# Nanobody design against a bacterial PhoU domain-containing protein

Our target was a bacterial PhoU domain-containing protein: MYHLLNELFEGVYQGLEMAVCAVRENNQTVAQEVVAMKEEVNRRTQAELERQSHSLAQGDGARLDVLNAEFELTDKLKRIYSLSKRIAKYWL

We started from this nanobody, numbered sequentially along its chain: QVQLAESGGGLVQPGGSLRLSCSASGGTDNITVMGWYRQAPGKQRELVASIGMRSSGFTNYADSVKGRFTISRDNVEKRVYLEMNNLKPEDTAVYYCNAIEDGKQYWGQGTQVTVSS

A model of the two together, with the target as the first chain:
């Protein structure tokens, strides 16, 4: 159930850590690496949203609160990557 | 504090291959990214390849090495490898292992790669 969400989390975590490193080390190369992650983060986000949409379509009412939490987490993770990328772009 | 040790550099003819290795020690639990940079005489240090060191990592390559170099990892032992194939004279440089831990970069001492006929 959480494999795709965890893969998204790990990608976003790597991007944030690298954005922090770009700022701390004043390193344009690390900043470029953060920007280069965009397509993979988007792919992982889309995969998780598709999993969530399929789960919702199955009509399990007992799991609706979980699905809502997963949607919010996915949105927050995507926003964190977007911020990481914006930080990195300022250092380019 | 993270310490990095490189090995595997050397002299090779154009078209040849080398495999670089790097091991991390000294407080490695929070290493997020490892990779390779290189610096040729009179040039700035540039990225060659990087790989995420957590359970699901993203790889990145410099355009100049795509299709010729492959980075791989052992994230349990905190080691990374760079397989360099079809080497060209422009690949001549000191290759540095790099790690990012808690937002800080750490560097090895470097290993010389020389591609010359």
């Amino acid at each position: 159930m959480y494999h795709l969400l965890n893969e998204l989390f790990e990608g976003v975590y790597q991007g944030l850590e690298m954005a922090v490193c770009a700022v701390r080390e004043n390193n344009q190369t690390v900043a470029q690496e953060v920007v280069a992650m965009k397509e993979e983060v988007n792919r992982r986000t889309q995969a998780e949203l598709e999993r969530q949409s399929h789960s919702l379509a199955q009509g399990d009412g007992a799991r609706l609160d979980v699905l809502n939490a997963e949607f919010e987490l996915t949105d927050k993770l995507k926003r964190i990557y977007s911020l990481s990328k914006r930080i990195a772009k300022y250092w380019l | 504090q993270v310490q990095l040790a490189e090995s595997g550099g050397g002299l090779v003819q154009p078209g040849g291959s080398l495999r670089l290795s790097c091991s991390a020690s000294g407080g490695t639990d929070n290493i997020t990214v490892m990779g390779w940079y290189r610096q040729a005489p009179g040039k700035q240090r540039e990225l060659v390849a990087s790989i995420g060191m957590r359970s699901s990592g993203f790889t990145n390559y410099a355009d100049s090495v795509k299709g010729r170099f492959t980075i791989s990892r052992d994230n349990v032992e905190k080691r990374v490898y760079l397989e360099m194939n079809n080497l060209k004279p422009e690949d001549t440089a000191v290759y540095y292992c790099n790690a990012i831990e808690d937002g800080k970069q750490y560097w090895g001492q470097g290993t010389q790669v020389t591609v010359s006929s």

Every structure and binding outcome here came from a computer prediction, and none was measured at the bench.

## 1. T32Y

We began in CDR1 with T32Y, and it was predicted to be very harmful. The threonine had rested against Y13, Q14 and E17 on a target helix. With tyrosine there, the nanobody could not be placed reliably, perhaps because the ring needed too much room. We kept the parent sequence, our best design so far.

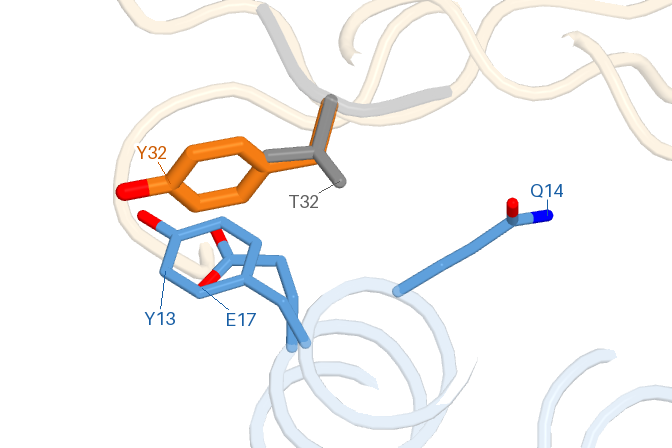
T32Y laid onto the parent's pose near target Y13, Q14 and E17, with the old side chain gray, the new one orange and target residues blue. Only one of the repeated predictions is pictured each time, with dashes for its possible hydrogen bonds; the description keeps to bonds found in a majority of the models.

## 2. G52S

With G52S, in CDR2, the modelled interface deteriorated sharply. The glycine had only grazed target Q14, yet serine left the binding position uncertain. So faint a contact explains little; the loop may have needed glycine's small size or backbone freedom.

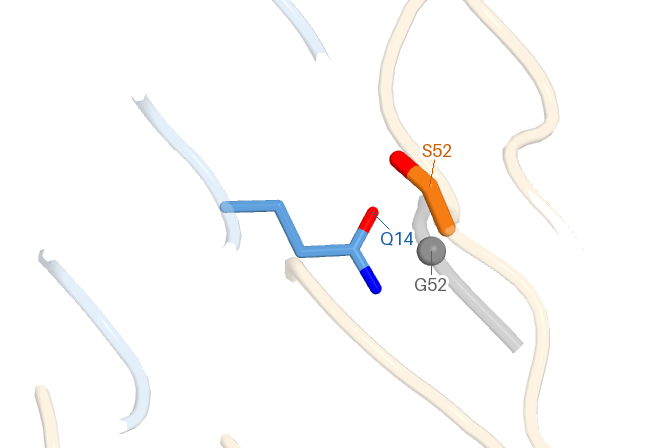
G52S beside target Q14.

## 3. F58G

Further along CDR2, F58G was predicted to be harmless. Removing the ring cost the packing against target M37 and E40, while the backbone hydrogen bond to Q14 survived. Apparently the ring had been contributing little overall. With no gain, we kept phenylalanine.

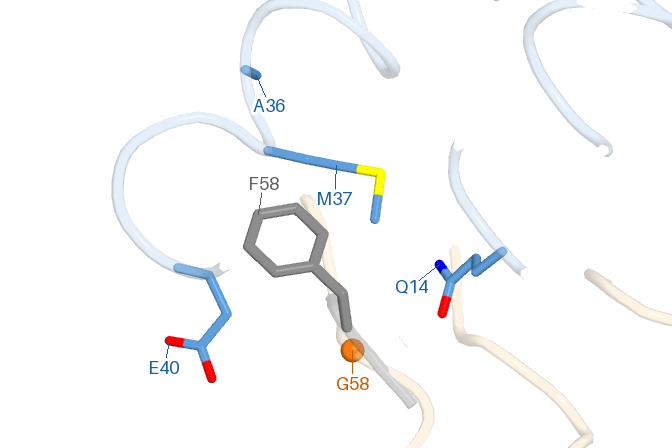
F58G with target Q14, A36, M37 and E40.

## 4. D102Y

Next came D102Y, in CDR3, which was predicted to strengthen binding. Both residues made backbone hydrogen bonds to target E17 and R24, but aspartate also held a negative charge close to that of E17. Tyrosine gained no new contact, so relief of that repulsion was the likely benefit. This candidate became the parent sequence.

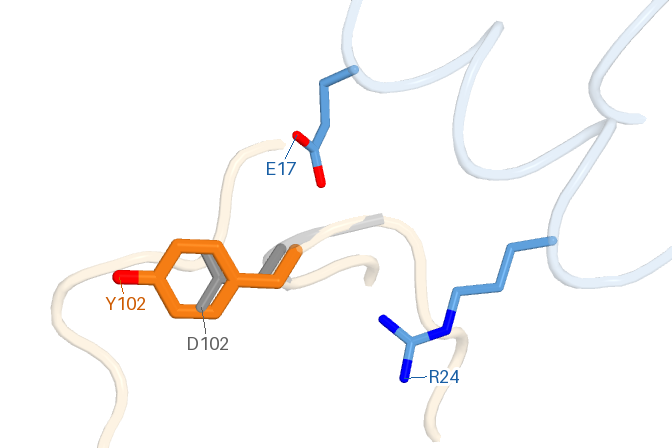
D102Y with target E17 and R24.

## 5. T32S

Back in CDR1, T32S was predicted to weaken binding severely. Threonine lay against target Y13 and E17 in this parent, and serine gave no dependable binding arrangement. Notice that serine keeps the hydroxyl and lacks only a methyl group. Taken with the tyrosine result, that suggested a site closely fitted to threonine's shape.

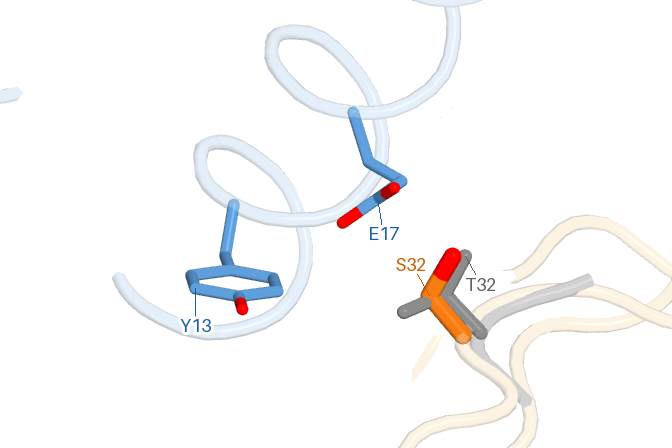
T32S with target Y13 and E17.

## 6. V33I

One residue along, V33I was predicted to be harmful. Isoleucine kept valine's packing on target Q14 and M18 and also reached E17. Elsewhere, though, binder S56 lost its backbone hydrogen bond to target R44. The extra bulk may have nudged the nanobody out of position, so valine stayed.

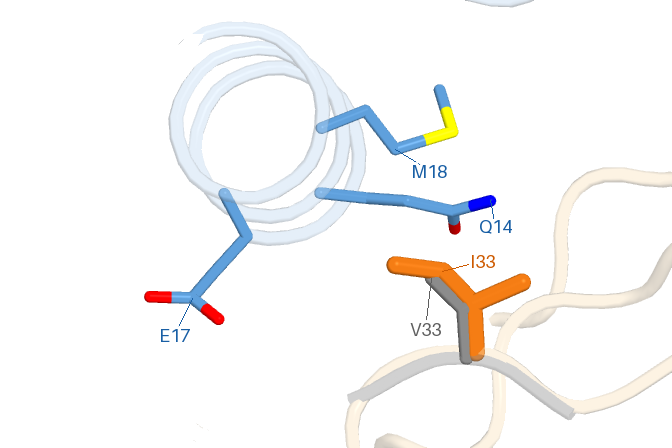
V33I with target Q14, E17 and M18.

## 7. F58I

The modelled interface improved with F58I. Isoleucine preserved the backbone bond to target Q14 and the packing on M37 and E40, and it added G11 and R44. A branched hydrocarbon plausibly settled better than a flat ring into the space beside the target's glycine. We carried this swap forward.

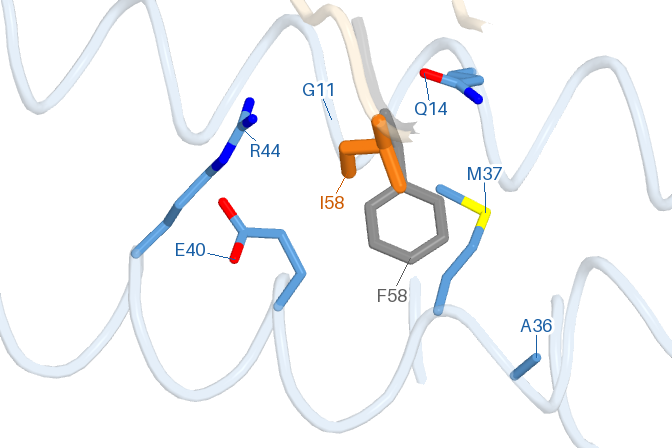
F58I among target G11, Q14, A36, M37, E40 and R44.

## 8. G103M

In CDR3, G103M was predicted to do serious harm. Glycine had hydrogen bonded to target E17 through its backbone, and with methionine no trustworthy complex emerged. A long, nonpolar side chain may have been hard to accommodate near the target's charged E17 and R24.

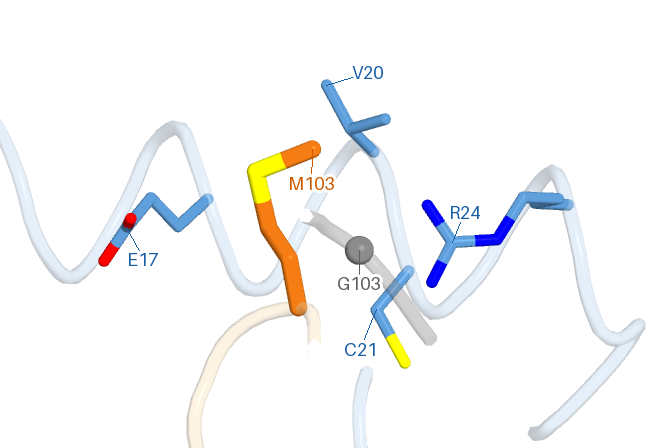
G103M with target E17, V20, C21 and R24.

## 9. E101R

Reversing a CDR3 charge with E101R left predicted binding about the same. Glutamate had only brushed target E17, and arginine found no lasting partner, although binder N30 picked up a hydrogen bond to target Y13. An acidic neighbor evidently did not guarantee a salt bridge, and we left this swap behind.

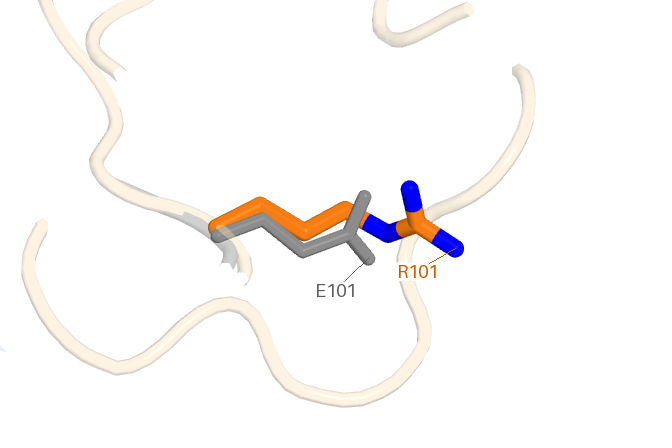
E101R, with no target residue near enough to be drawn.

## 10. I58L

The swap I58L was predicted to be harmless. Leucine reproduced isoleucine's packing against target G11, M37, E40 and R44, along with the backbone bond to Q14. The exact branching seemed unimportant here, and the parent sequence kept isoleucine.

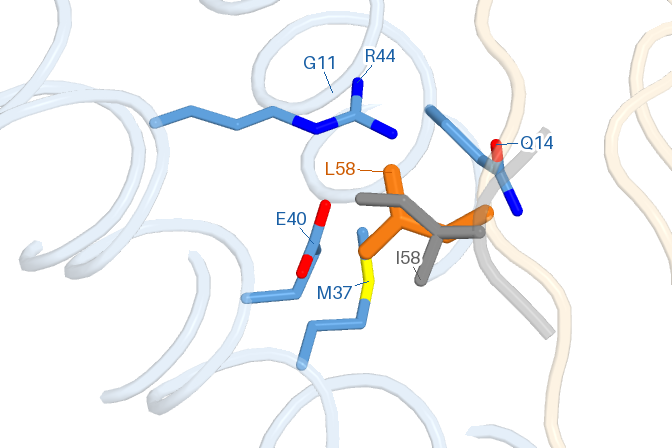
I58L among target G11, Q14, M37, E40 and R44.

## 11. S56H/E101Q

This candidate combined S56H in CDR2 with E101Q in CDR3, and the pair was predicted to be helpful. Histidine gave up serine's hydrogen bond to target Q14, but kept the backbone bond to R44 and lay against E7 as well as E10. Glutamine, like glutamate before it, scarcely reached target E17.

A polar ring could suit those acidic residues, and shedding a negative charge might also have helped. We could not divide the credit, and both swaps entered the parent sequence.

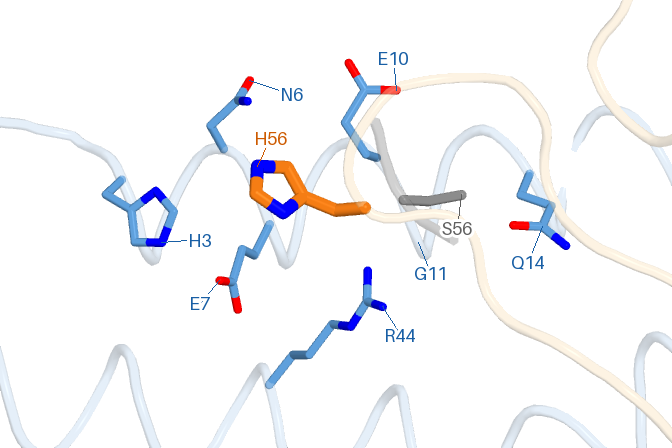
S56H with target residues including E7, E10, Q14 and R44.

## 12. I58N

With I58N, predicted binding weakened drastically. Isoleucine had nestled among target G11, M37, E40 and R44, whereas the asparagine candidate had no convincing placement. Remember that glycine had been tolerated in an earlier parent, so lost packing was probably not the whole story. Burying a polar amide beside M37 may have carried its own cost.

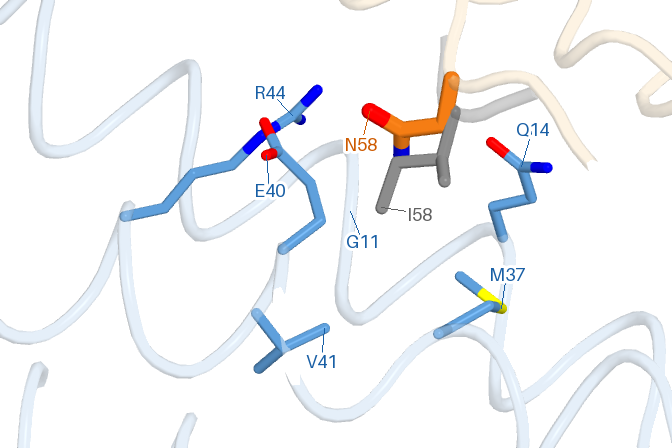
I58N laid onto the parent's pose, near target G11, M37, E40 and R44.

## 13. H56L/I100T

When we paired H56L in CDR2 with I100T in CDR3, the modelled interface deteriorated badly. Histidine had lain along target E7 and E10, and isoleucine against C21; after the swaps, the docking was unreliable. Leucine put hydrocarbon beside acidic groups, while threonine put a hydroxyl at a nonpolar contact. Either or both could have been responsible.

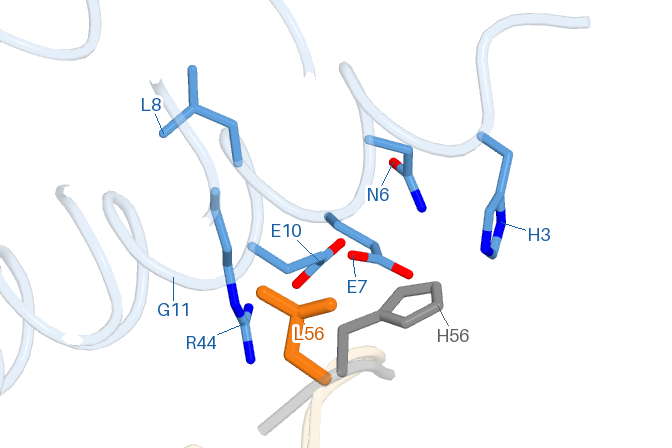
H56L laid onto the parent's pose, near target E7, E10 and R44.

## 14. G103N

The swap G103N was neutral for predicted binding. Asparagine hydrogen bonded to target E17 and leaned on V20 and R24, while binder Q105 lost its contact with target C21. So this position could take a side chain, and a short polar one seemed to suit it better than methionine had. Without a net gain, we retained glycine.

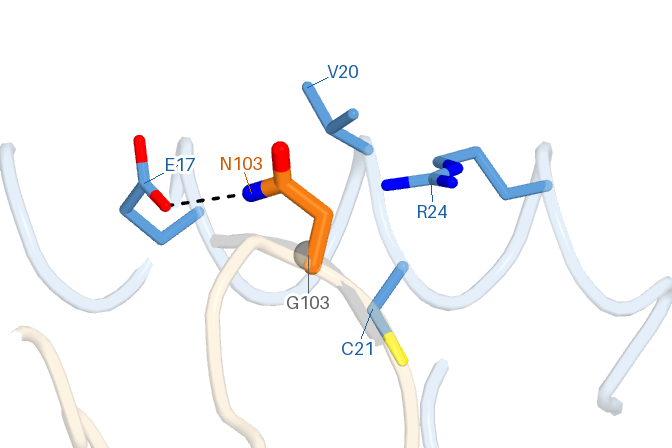
G103N with target E17, V20, C21 and R24.

## 15. I58S

Our next candidate, I58S, was predicted to be very harmful. Isoleucine's fit against target G11, M37, E40 and R44 gave way to an unresolved binding mode. Serine and asparagine had now both fared poorly where glycine was tolerated, which pointed to polarity more than size, though the parent sequences differed.

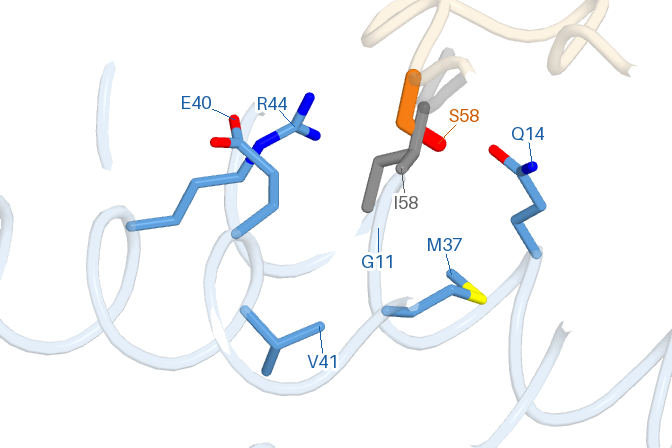
I58S laid onto the parent's pose, near target G11, M37, E40 and R44.

## 16. N30S/H56S

Together, N30S in CDR1 and H56S in CDR2 were predicted to weaken binding. Binder position 30 lost its hydrogen bond to target Y13. At position 56, serine kept the contacts with target E10 and R44 and regained the bond to Q14, but no longer reached E7. Binder N60 also came to rest against target E33. Either swap could have caused the decline, and we kept neither.

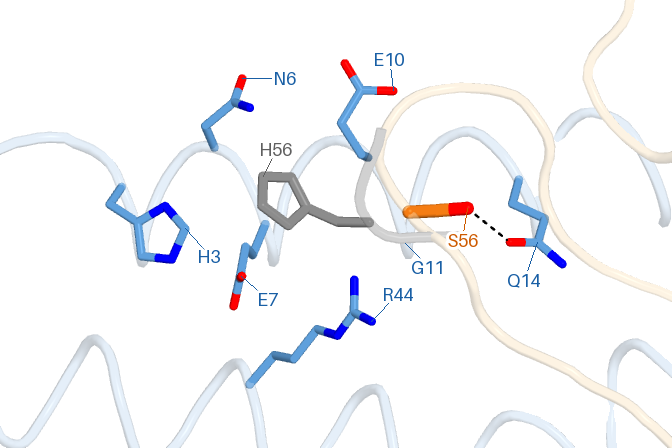
H56S with target residues including E7, E10, Q14 and R44.

## 17. S55T

With S55T, in CDR2, the modelled interface was essentially unchanged. Serine and threonine both just skimmed target N6 and E10, so the added methyl group seemed to have little to gain or disturb. The parent sequence stood.

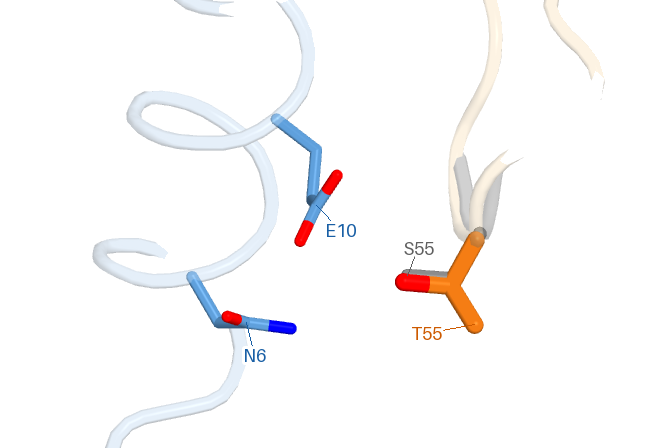
S55T with target N6 and E10.

## 18. N30D

On its own, N30D was predicted to be harmless, and we did not adopt it. Aspartate lost the hydrogen bond to target Y13 and made no persistent contact in its place. That bond therefore looked dispensable, which hinted, without proving it, that losing histidine had been the costlier part of N30S/H56S.

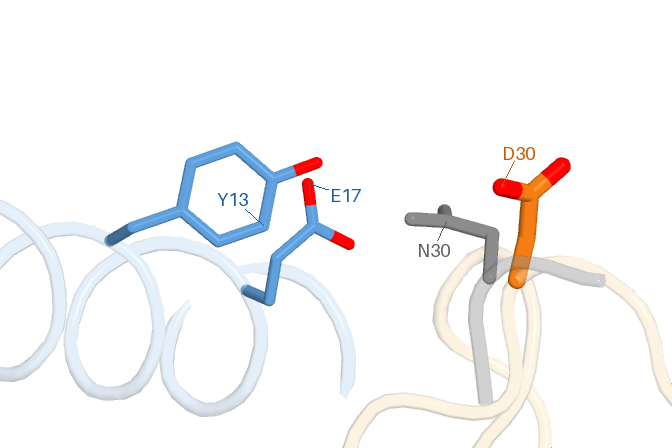
N30D with target Y13 and E17.

## What the predictions favored

The best design was candidate 11, carrying S56H/F58I/E101Q/D102Y: QVQLAESGGGLVQPGGSLRLSCSASGGTDNITVMGWYRQAPGKQRELVASIGMRSHGITNYADSVKGRFTISRDNVEKRVYLEMNNLKPEDTAVYYCNAIQYGKQYWGQGTQVTVSS

Its interface was modelled with confidence, and it was predicted to bind far better than the starting nanobody.

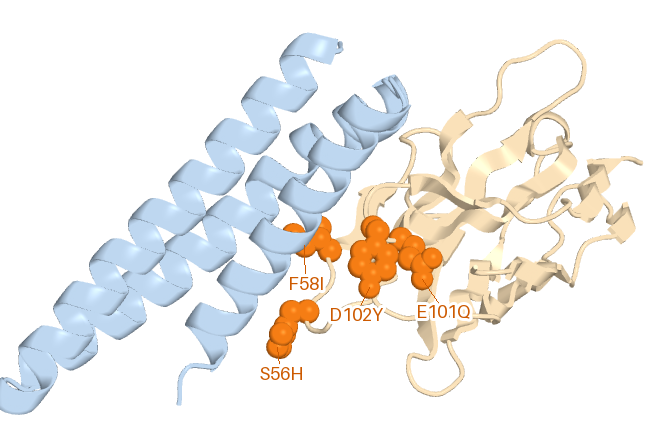
The final complex, with the target pale blue, the binder pale orange and the side chains that differ from the start as orange spheres.

So what did this target want? Its helical face was rich in glutamates, with nonpolar patches between them. The predictions favored isoleucine or leucine at binder position 58, against target G11, M37, E40 and R44. At 102 they preferred uncharged tyrosine to aspartate beside target E17, with the backbone bonds to E17 and R24 intact. Histidine at 56, along target E7 and E10, looked favorable, though it was never tested alone.

They also favored keeping binder T32, V33 and G52, where even small changes were costly, and glycine or asparagine at 103. Positions 30, 55 and 101 were more forgiving.

The rest of the interface was never probed singly. Binder R54 formed a salt bridge with target E10, binder Y37 and S50 hydrogen bonded to target E33, and binder L47 lay against that same glutamate. Binder I100 and Q105 covered target C21, with Q105 also bonding to E25 and N27.

Finally, the predictions argued against small polar side chains at binder position 58, an acid at 102, methionine at 103, and extra bulk at 32, 33 or 52.